Side-chain substitutions in a nanobody directed at a DUF2958 domain

A histidine, followed directly by a proline, marks the loop of the DUF2958 domain-containing protein that this nanobody is modelled to bind. The site also takes in a short helix and neighbouring strands. All structures and binding effects described here are computed estimates, and none has been checked by experiment.

Target sequence: MIEIQRERRGYDFVPTEATEWAKLYSTENVKAGEKLLVAHYFIGGMDWYVAEIDVEASLAFGYAMLRQGGDEWGYFSLDELEKIAVHPIAVVERDLYWTPKPAREVLPPEAWDWGE

Starting nanobody sequence: QVQLVESGGGLVQAGDSLTLSCAASGRTSSINGMGWFRQHPGKEREFVASINFLFDYTYYADSVKGRFTISRDDVKNMVYLQMNSLKPEDTAVYYCAAATTLYDLTTPEDYDYWGQGTQVTVSS

Co-folded model of the target and the binder:
């Protein structure tokens, strides 16, 4: 991916460890609440949790929590997320101290039964 | 599709004030930010001011800070540019723009929809 906000962050938006994260479609047989959330991205009360990734396509599958509601599982582009900003005070950040954990430990109960 | 219509331009004297308005119509629920640009004769459009609807944050070009204020009326889908202490160098065509994605909102490429522009002329 080409990062336009890299200087403001000072770290890789998609880390090299992402090559070890679950691939797209690889957790279809895992219940939503049991899916491992491997990364957390955020800006000002909005959150994106990553369960699966295609690093080459910069495409993630996970759970989005947005300020306007409509929290849901789905696909989102990490290229587009990298560009989201509140100039000059904020960009979307990757939670650098995130440890992988099951969705049920973080997400609300309505997210655990998705796809059932 | 979104349509933007600017109004409020005209001829004024240096030191005067003027308010530009931008009315948005159509699929306005997809708009997450709006901005003002201006174009001097023979030059590219330059950033003036932006407002981020999701975070209610405004940002200004250095040349207009303290003189111009961007604001919105979200009930009427209107954005305004209050221009105070106008100078001859503020003479330009002013454009309203709207964005569906919240990039930095400081370059024309950040915006999806554009108005036709309104002329502001400041005489000395």
């Amino acid at each position: 991916m080409i990062e336009i906000q890299r200087e403001r962050r000072g770290y890789d938006f998609v880390p090299t460890e992402a090559t070890e994260w679950a691939k797209l479609y690889s957790t279809e047989n895992v219940k939503a609440g049991e899916k491992l959330l491997v990364a957390h991205y955020f800006i000002g009360g909005m959150d994106w949790y990553v369960a699966e990734i295609d690093v080459e396509a910069s495409l993630a599958f996970g759970y989005a929590m947005l300020r306007q509601g409509g929290d849901e599982w789905g696909y989102f582009s990490l290229d587009e997320l990298e560009k989201i900003a509140v100039h000059p005070i904020a960009v979307v950040e990757r939670d650098l101290y995130w440890t992988p954990k099951p969705a049920r430990e973080v997400l609300p109960p309505e997210a655990w039964d998705w796809g059932e | 599709q979104v349509q933007l219509v600017e109004s409020g331009g005209g001829l004024v004297q240096a030191g005067d004030s003027l308010t530009l308005s931008c009315a948005a119509s159509g699929r306005t629920s997809s708009i997450n930010g709006m901005g003002w640009f201006r174009q001097h004769p023979g030059k590219e459009r330059e950033f003036v001011a932006s407002i981020n609807f999701l975070f209610d944050y405004t940002y200004y070009a250095d040349s207009v800070k303290g003189r111009f204020t961007i604001s919105r009326d979200d009930v009427k889908n209107m954005v305004y540019l209050q221009m105070n202490s106008l100078k001859p160098e503020d003479t330009a065509v002013y454009y309203c723009a709207a964005a569906t994605t919240l990039y930095d909102l400081t370059t024309p490429e950040d915006y999806d929809y554009w108005g036709q522009g309104t002329q502001v002329t400041v005489s000395s």

Residues are numbered sequentially along each chain, not by an antibody scheme. From the nanobody's second complementarity-determining region (CDR2), Leu54 contacts target Met46 and forms a backbone hydrogen bond to Arg67, Phe55 rests among Ile43, Gly44, Met46, Arg67 and Val86, and Tyr57 and Tyr59 cover the target loop from Val86 to Ile89. From CDR3, Leu102 pairs its backbone with that of target Ala85, Tyr103 lies against Lys83, and Asp104 and Thr106 meet His87. Every substitution is in the nanobody, and each candidate is built on and compared with the best design so far, initially the starting one.

With Phe55Tyr, Tyr59Ser and Asp104His, the first candidate, binding is predicted to weaken. The changes add a hydroxyl near target Ile43 and Met46, remove a ring from His87 and Pro88, and take away the carboxylate that pairs with Arg8. The complex cannot be modelled reliably, so the new contacts are unknown.

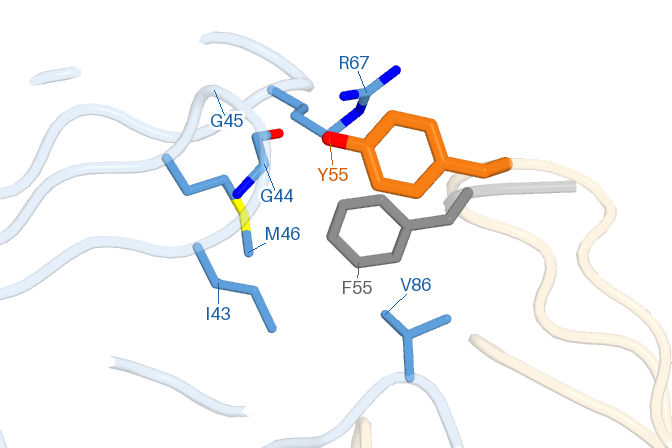
Phe55Tyr, overlaid on the earlier pose near Ile43, Met46 and Val86, with the old side chain gray, the new one orange and target residues blue. Each close-up shows one of several predicted models, with close polar atoms joined by dashes; only those that persist from model to model count as bonds in the text.

As for Tyr103Leu, the binder ends up binding worse in the model, and its position becomes uncertain. The CDR3 tyrosine lies against Lys83 of the target helix, and leucine may be a poor replacement for its flat ring.

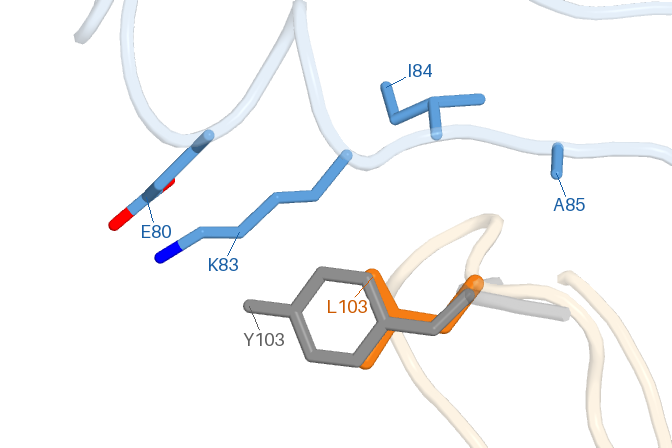
Tyr103Leu beside target Glu80, Lys83 and Ile84.

Predicted binding, given Phe55Val, Tyr59Val and Tyr103Phe, drops. Small branched side chains replace the rings at target Met46 and Pro88, and the ring at Lys83 loses its hydroxyl. Lost surface is a plausible cause, though no dependable complex emerges to confirm it.

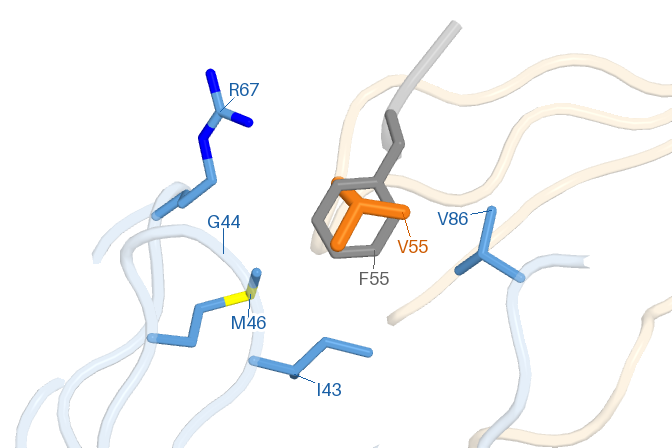
Phe55Val near target Ile43, Met46 and Val86.

With Phe55Leu, Tyr57Trp and Leu102Ala, modelled binding weakens. The candidate offers less bulk at target Met46, more at Pro88, and a shorter side chain at Ala85, where alanine could in principle keep the backbone hydrogen bond. Its placement is unresolved, and the three effects cannot be separated.

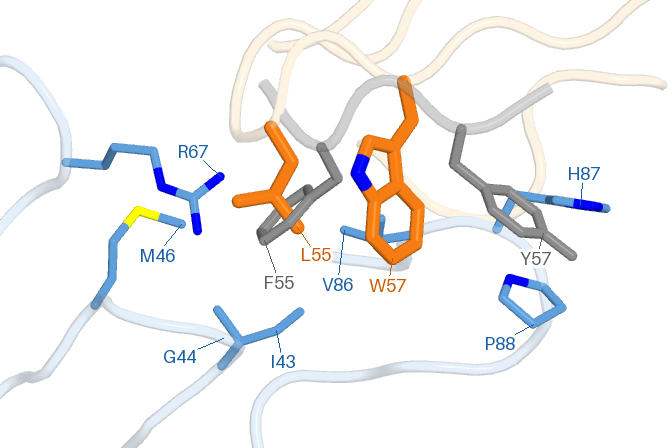
Phe55Leu and Tyr57Trp near target Met46, Val86 and Pro88.

As for Tyr59Glu, the binder is expected to bind worse. Aromatic rings pack well against histidine and proline, as this CDR2 tyrosine does at target His87 and Pro88. Glutamate finds no reliable fit, perhaps because it offers a charge in place of that face.

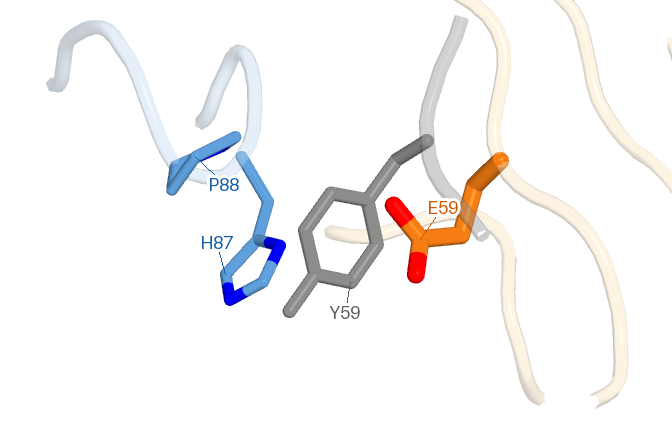
Tyr59Glu beside target His87 and Pro88.

Computed binding, given Tyr103Phe alone, falls, and the docking becomes doubtful. Only the hydroxyl is removed, which suggests that it matters. The tyrosine's contact with target Lys83 involves no hydrogen bond, however, so the reason is unclear.

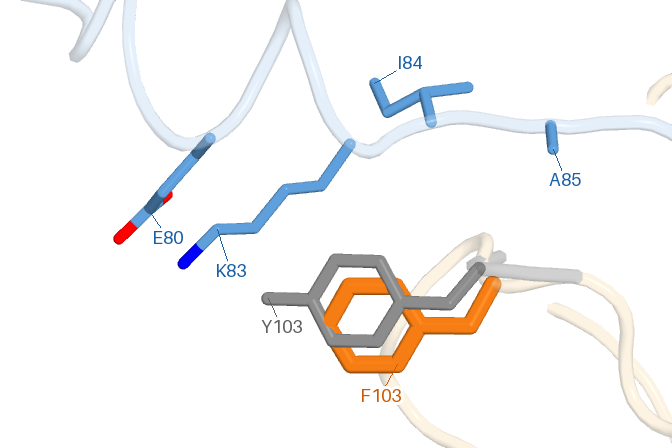
Tyr103Phe beside target Glu80, Lys83 and Ile84.

With Tyr59Leu, binding is predicted to weaken. Leucine keeps a nonpolar side chain at the position facing target His87 and Pro88, yet gives no well-defined complex. Hydrophobicity alone appears insufficient here.

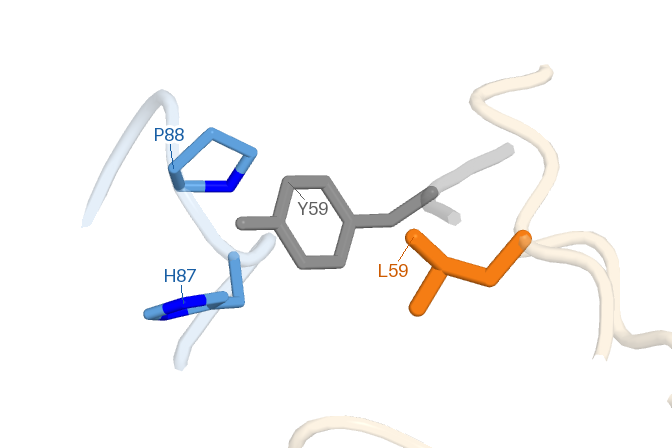
Tyr59Leu beside target His87 and Pro88.

As for Asn32Ser, Phe55Gly and Leu102Val, the modelled binder ends up binding worse. Asn32, in CDR1, has no lasting contact with the target, whereas glycine removes the whole ring from Ile43 and Met46, and valine adds branching beside the backbone bond to Ala85. The resulting arrangement is uncertain, and no one change can be blamed.

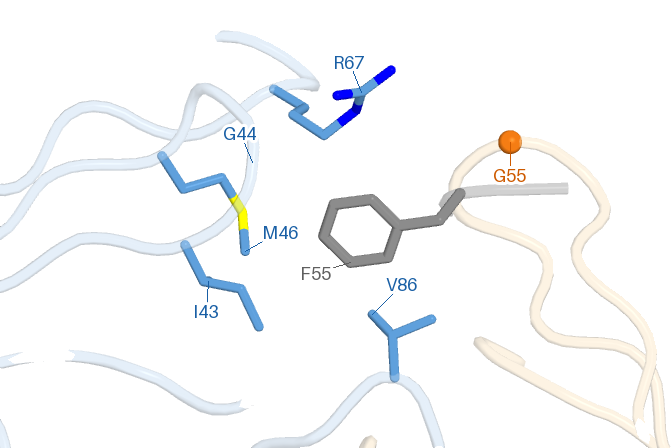
Phe55Gly, overlaid on the earlier pose near target Ile43, Met46 and Val86.

Expected binding, given Tyr59Gln, drops, again without a trustworthy structure. Charged, nonpolar and neutral polar replacements have now all fared worse than tyrosine, suggesting that target His87 and Pro88 favor its ring.

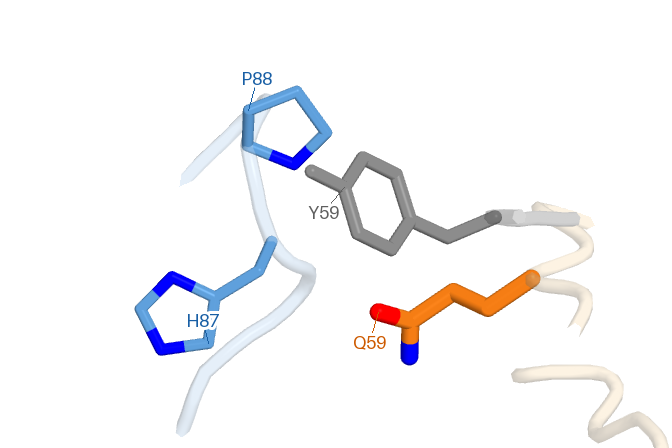
Tyr59Gln beside target His87 and Pro88.

With Tyr57Glu, computed binding weakens and the nanobody has no settled position. This CDR2 tyrosine covers target Val86, Pro88 and Ile89, a nonpolar patch that probably offers a carboxylate little compensation for leaving water.

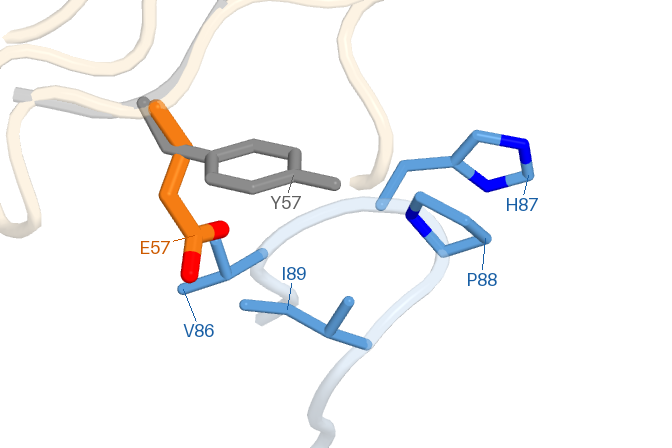
Tyr57Glu, overlaid on the earlier pose near target Val86, Pro88 and Ile89.

As for Phe55Trp, the binder is predicted to bind better. Tryptophan keeps the packing against target Ile43, Met46, Arg67 and Val86 and gains a hydrogen bond to the backbone of Gly44. The indole NH, a donor that phenylalanine lacks, likely lets one side chain satisfy both a nonpolar surface and an exposed carbonyl. This candidate becomes the best design so far, and Trp55 is carried forward.

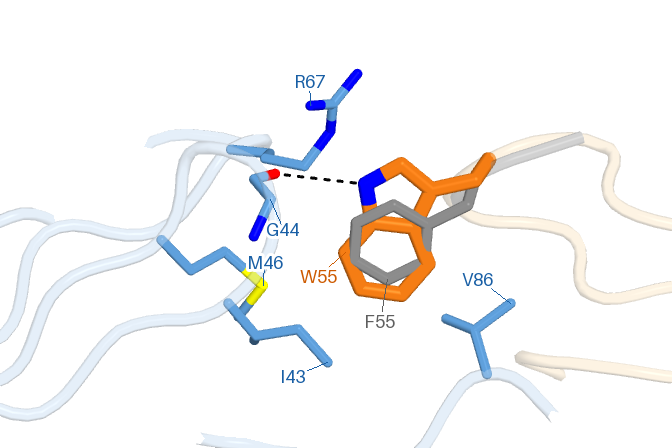
Phe55Trp among target Ile43, Gly44, Met46, Arg67 and Val86.

Modelled binding, given Leu102Gly, Tyr103Phe and Asp104Ala, drops sharply. Glycine may loosen the CDR3 backbone paired with target Ala85, phenylalanine removes the hydroxyl from the ring at Lys83, and alanine cannot reproduce the polar bonds to Gln5, Arg8 and His87. No credible complex is available to distinguish these possibilities.

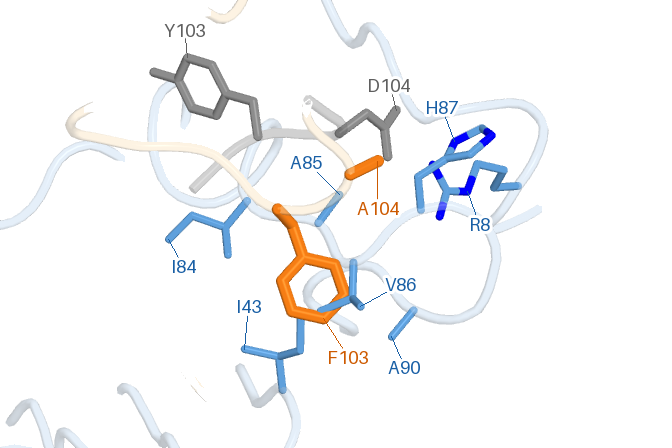
Tyr103Phe and Asp104Ala, overlaid on the earlier pose near target Arg8, Ile84 and His87.

With Leu54Ile, Tyr57Ser and Tyr103Asp, predicted binding weakens greatly. In the best design so far, these positions meet target Met46, Arg67 and Gln68, then Val86 and Ile89, and finally Lys83. Losing two rings may be costly, but the binding mode is too uncertain to say.

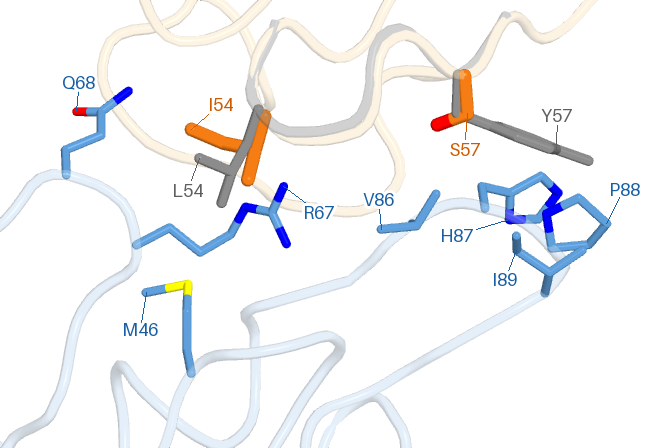
Leu54Ile and Tyr57Ser, overlaid on the earlier pose near target Met46, Arg67 and Val86.

As for Asp110Tyr, the binder ends up binding far worse in the prediction, with no reliable placement. This CDR3 aspartate makes no persistent contact with the target, so the contacts do not explain the loss.

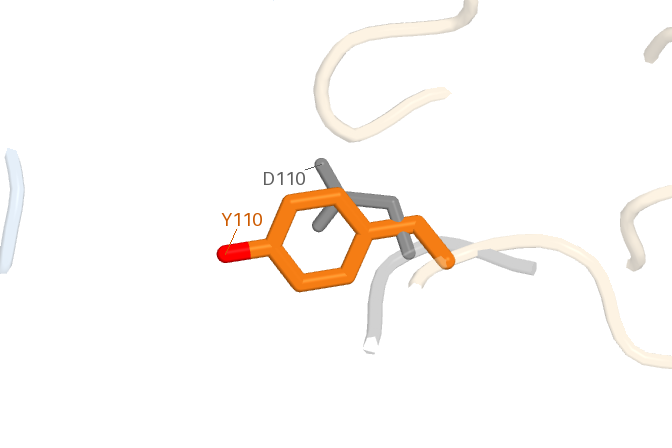
Asp110Tyr, with no target residue close enough to be drawn.

Computed binding, given Phe53Tyr, Thr107Ile and Asp110Tyr together, rises substantially. Positions 53 in CDR2 and 107 in CDR3 make no sustained target contact before or after, and Tyr110 only grazes target Ile4 and Lys83. Asp104 even loses its hydrogen bond to Gln5 and salt bridge with Arg8, while Tyr103 now reaches Glu80 and Ile84 as well as Lys83. Since Asp110Tyr alone is unfavorable, the gain requires at least one of its companions, perhaps through a change in loop shape. All three are carried forward in the new best design so far.

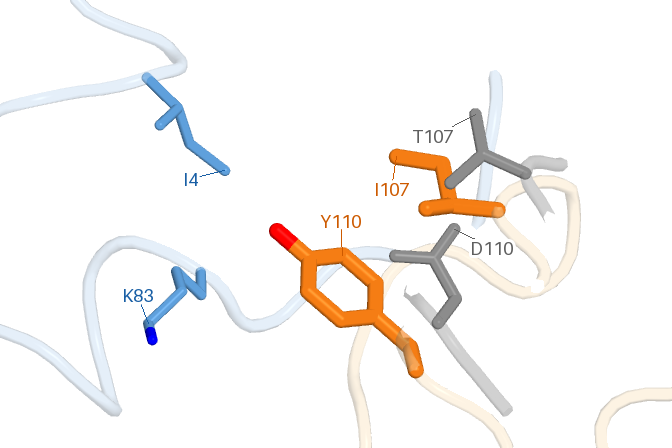
Asp110Tyr and Thr107Ile, with target Ile4 and Lys83.

With Tyr57Phe, Tyr103Trp and Tyr110Thr, expected binding weakens severely. The changes remove a hydroxyl near target Pro88, enlarge the ring against the helix and shorten the side chain near Ile4. Keeping rings at 57 and 103 does not secure a convincing complex, and the individual effects are unknown.

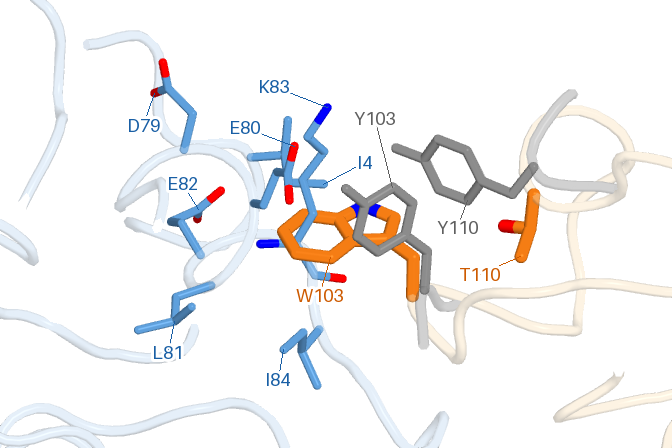
Tyr103Trp and Tyr110Thr, overlaid on the earlier pose near target Ile4, Glu80 and Lys83.

As for Tyr103Asp, the binder is predicted to bind far worse and cannot be placed with confidence. Aspartate might seem a partner for target Lys83, but it surrenders the ring's contact with Glu80, Lys83 and Ile84 and may be repelled by Glu80.

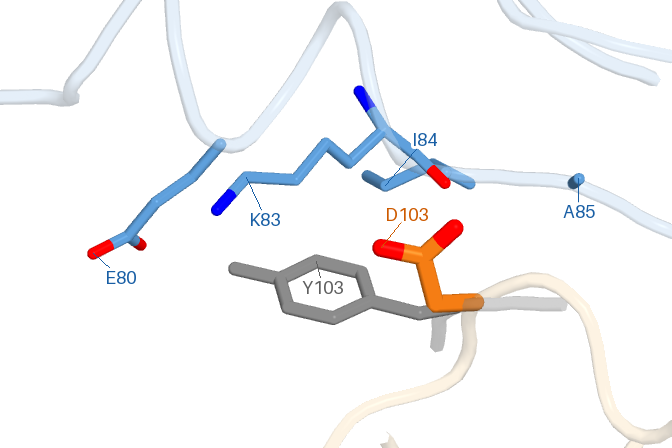
Tyr103Asp, overlaid on the earlier pose near target Glu80, Lys83 and Ile84.

Modelled binding, given Tyr103Leu in this newer background, falls steeply. Leucine still touches target Lys83 but loses Glu80 and Ile84, suggesting that it cannot span the helix as tyrosine does. CDR2 contacts shift too: Asn52 gains a hydrogen bond to the target's Ala85 backbone and contact with Val86, and Leu54 takes over Ile43 from Trp55. These gains evidently do not compensate.

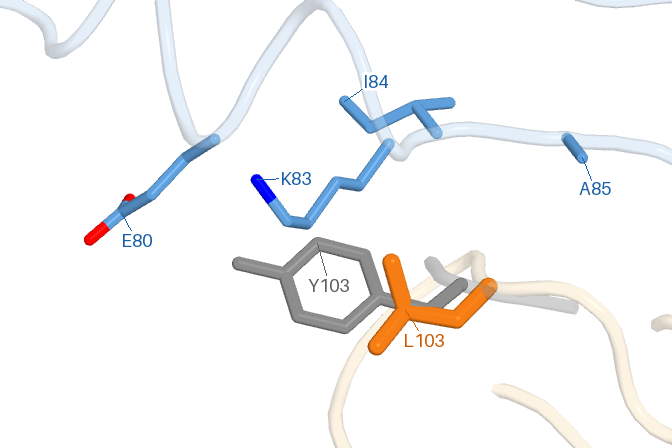
Tyr103Leu beside target Glu80, Lys83 and Ile84.

With Asp104Trp, computed binding weakens greatly and the complex is poorly defined. The aspartate by now only rests against target His87, so the loss is unlikely to reflect a broken salt bridge. The indole may simply be too large for this part of CDR3.

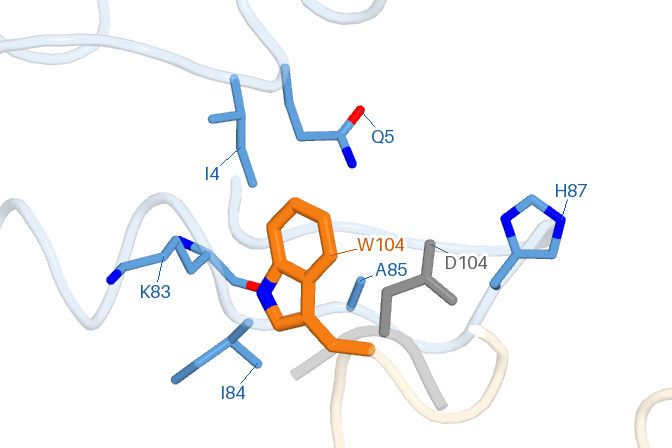
Asp104Trp, overlaid on the earlier pose near target Gln5, Ala85 and His87.

The best design overall carries Phe53Tyr, Phe55Trp, Thr107Ile and Asp110Tyr. It is predicted to bind far better than the starting nanobody, with a confidently modelled interface.

Final nanobody sequence: QVQLVESGGGLVQAGDSLTLSCAASGRTSSINGMGWFRQHPGKEREFVASINYLWDYTYYADSVKGRFTISRDDVKNMVYLQMNSLKPEDTAVYYCAAATTLYDLTIPEYYDYWGQGTQVTVSS

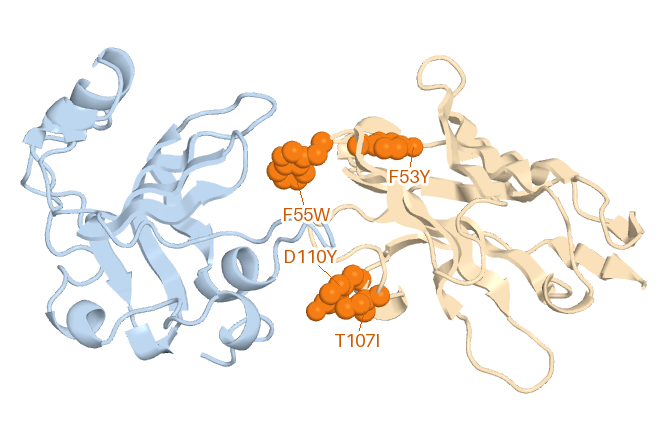
The final complex, with the target pale blue, the nanobody pale orange and side chains that differ from the start shown as orange spheres.

The predictions favor aromatic side chains at the main packing positions. Tryptophan at nanobody position 55 covers target Ile43, Met46, Arg67 and Val86 while hydrogen bonding to Gly44. Tyrosines at 57 and 59 suit the loop around His87 and Pro88, and tyrosine at 103 suits the helix at Glu80, Lys83 and Ile84. Leu54 and Leu102 supply backbone hydrogen bonds to target Arg67 and Ala85, with Leu102 also contacting Met46 and Ile84, though neither is varied alone. The compact Asp104 and Thr106 sit against His87, and Tyr110 is favored only in the company of Tyr53 and Ile107. The models argue against acidic residues at 57, 59 and 103, leucine at 59 or 103, glutamine at 59, phenylalanine at 103 and tryptophan at 104.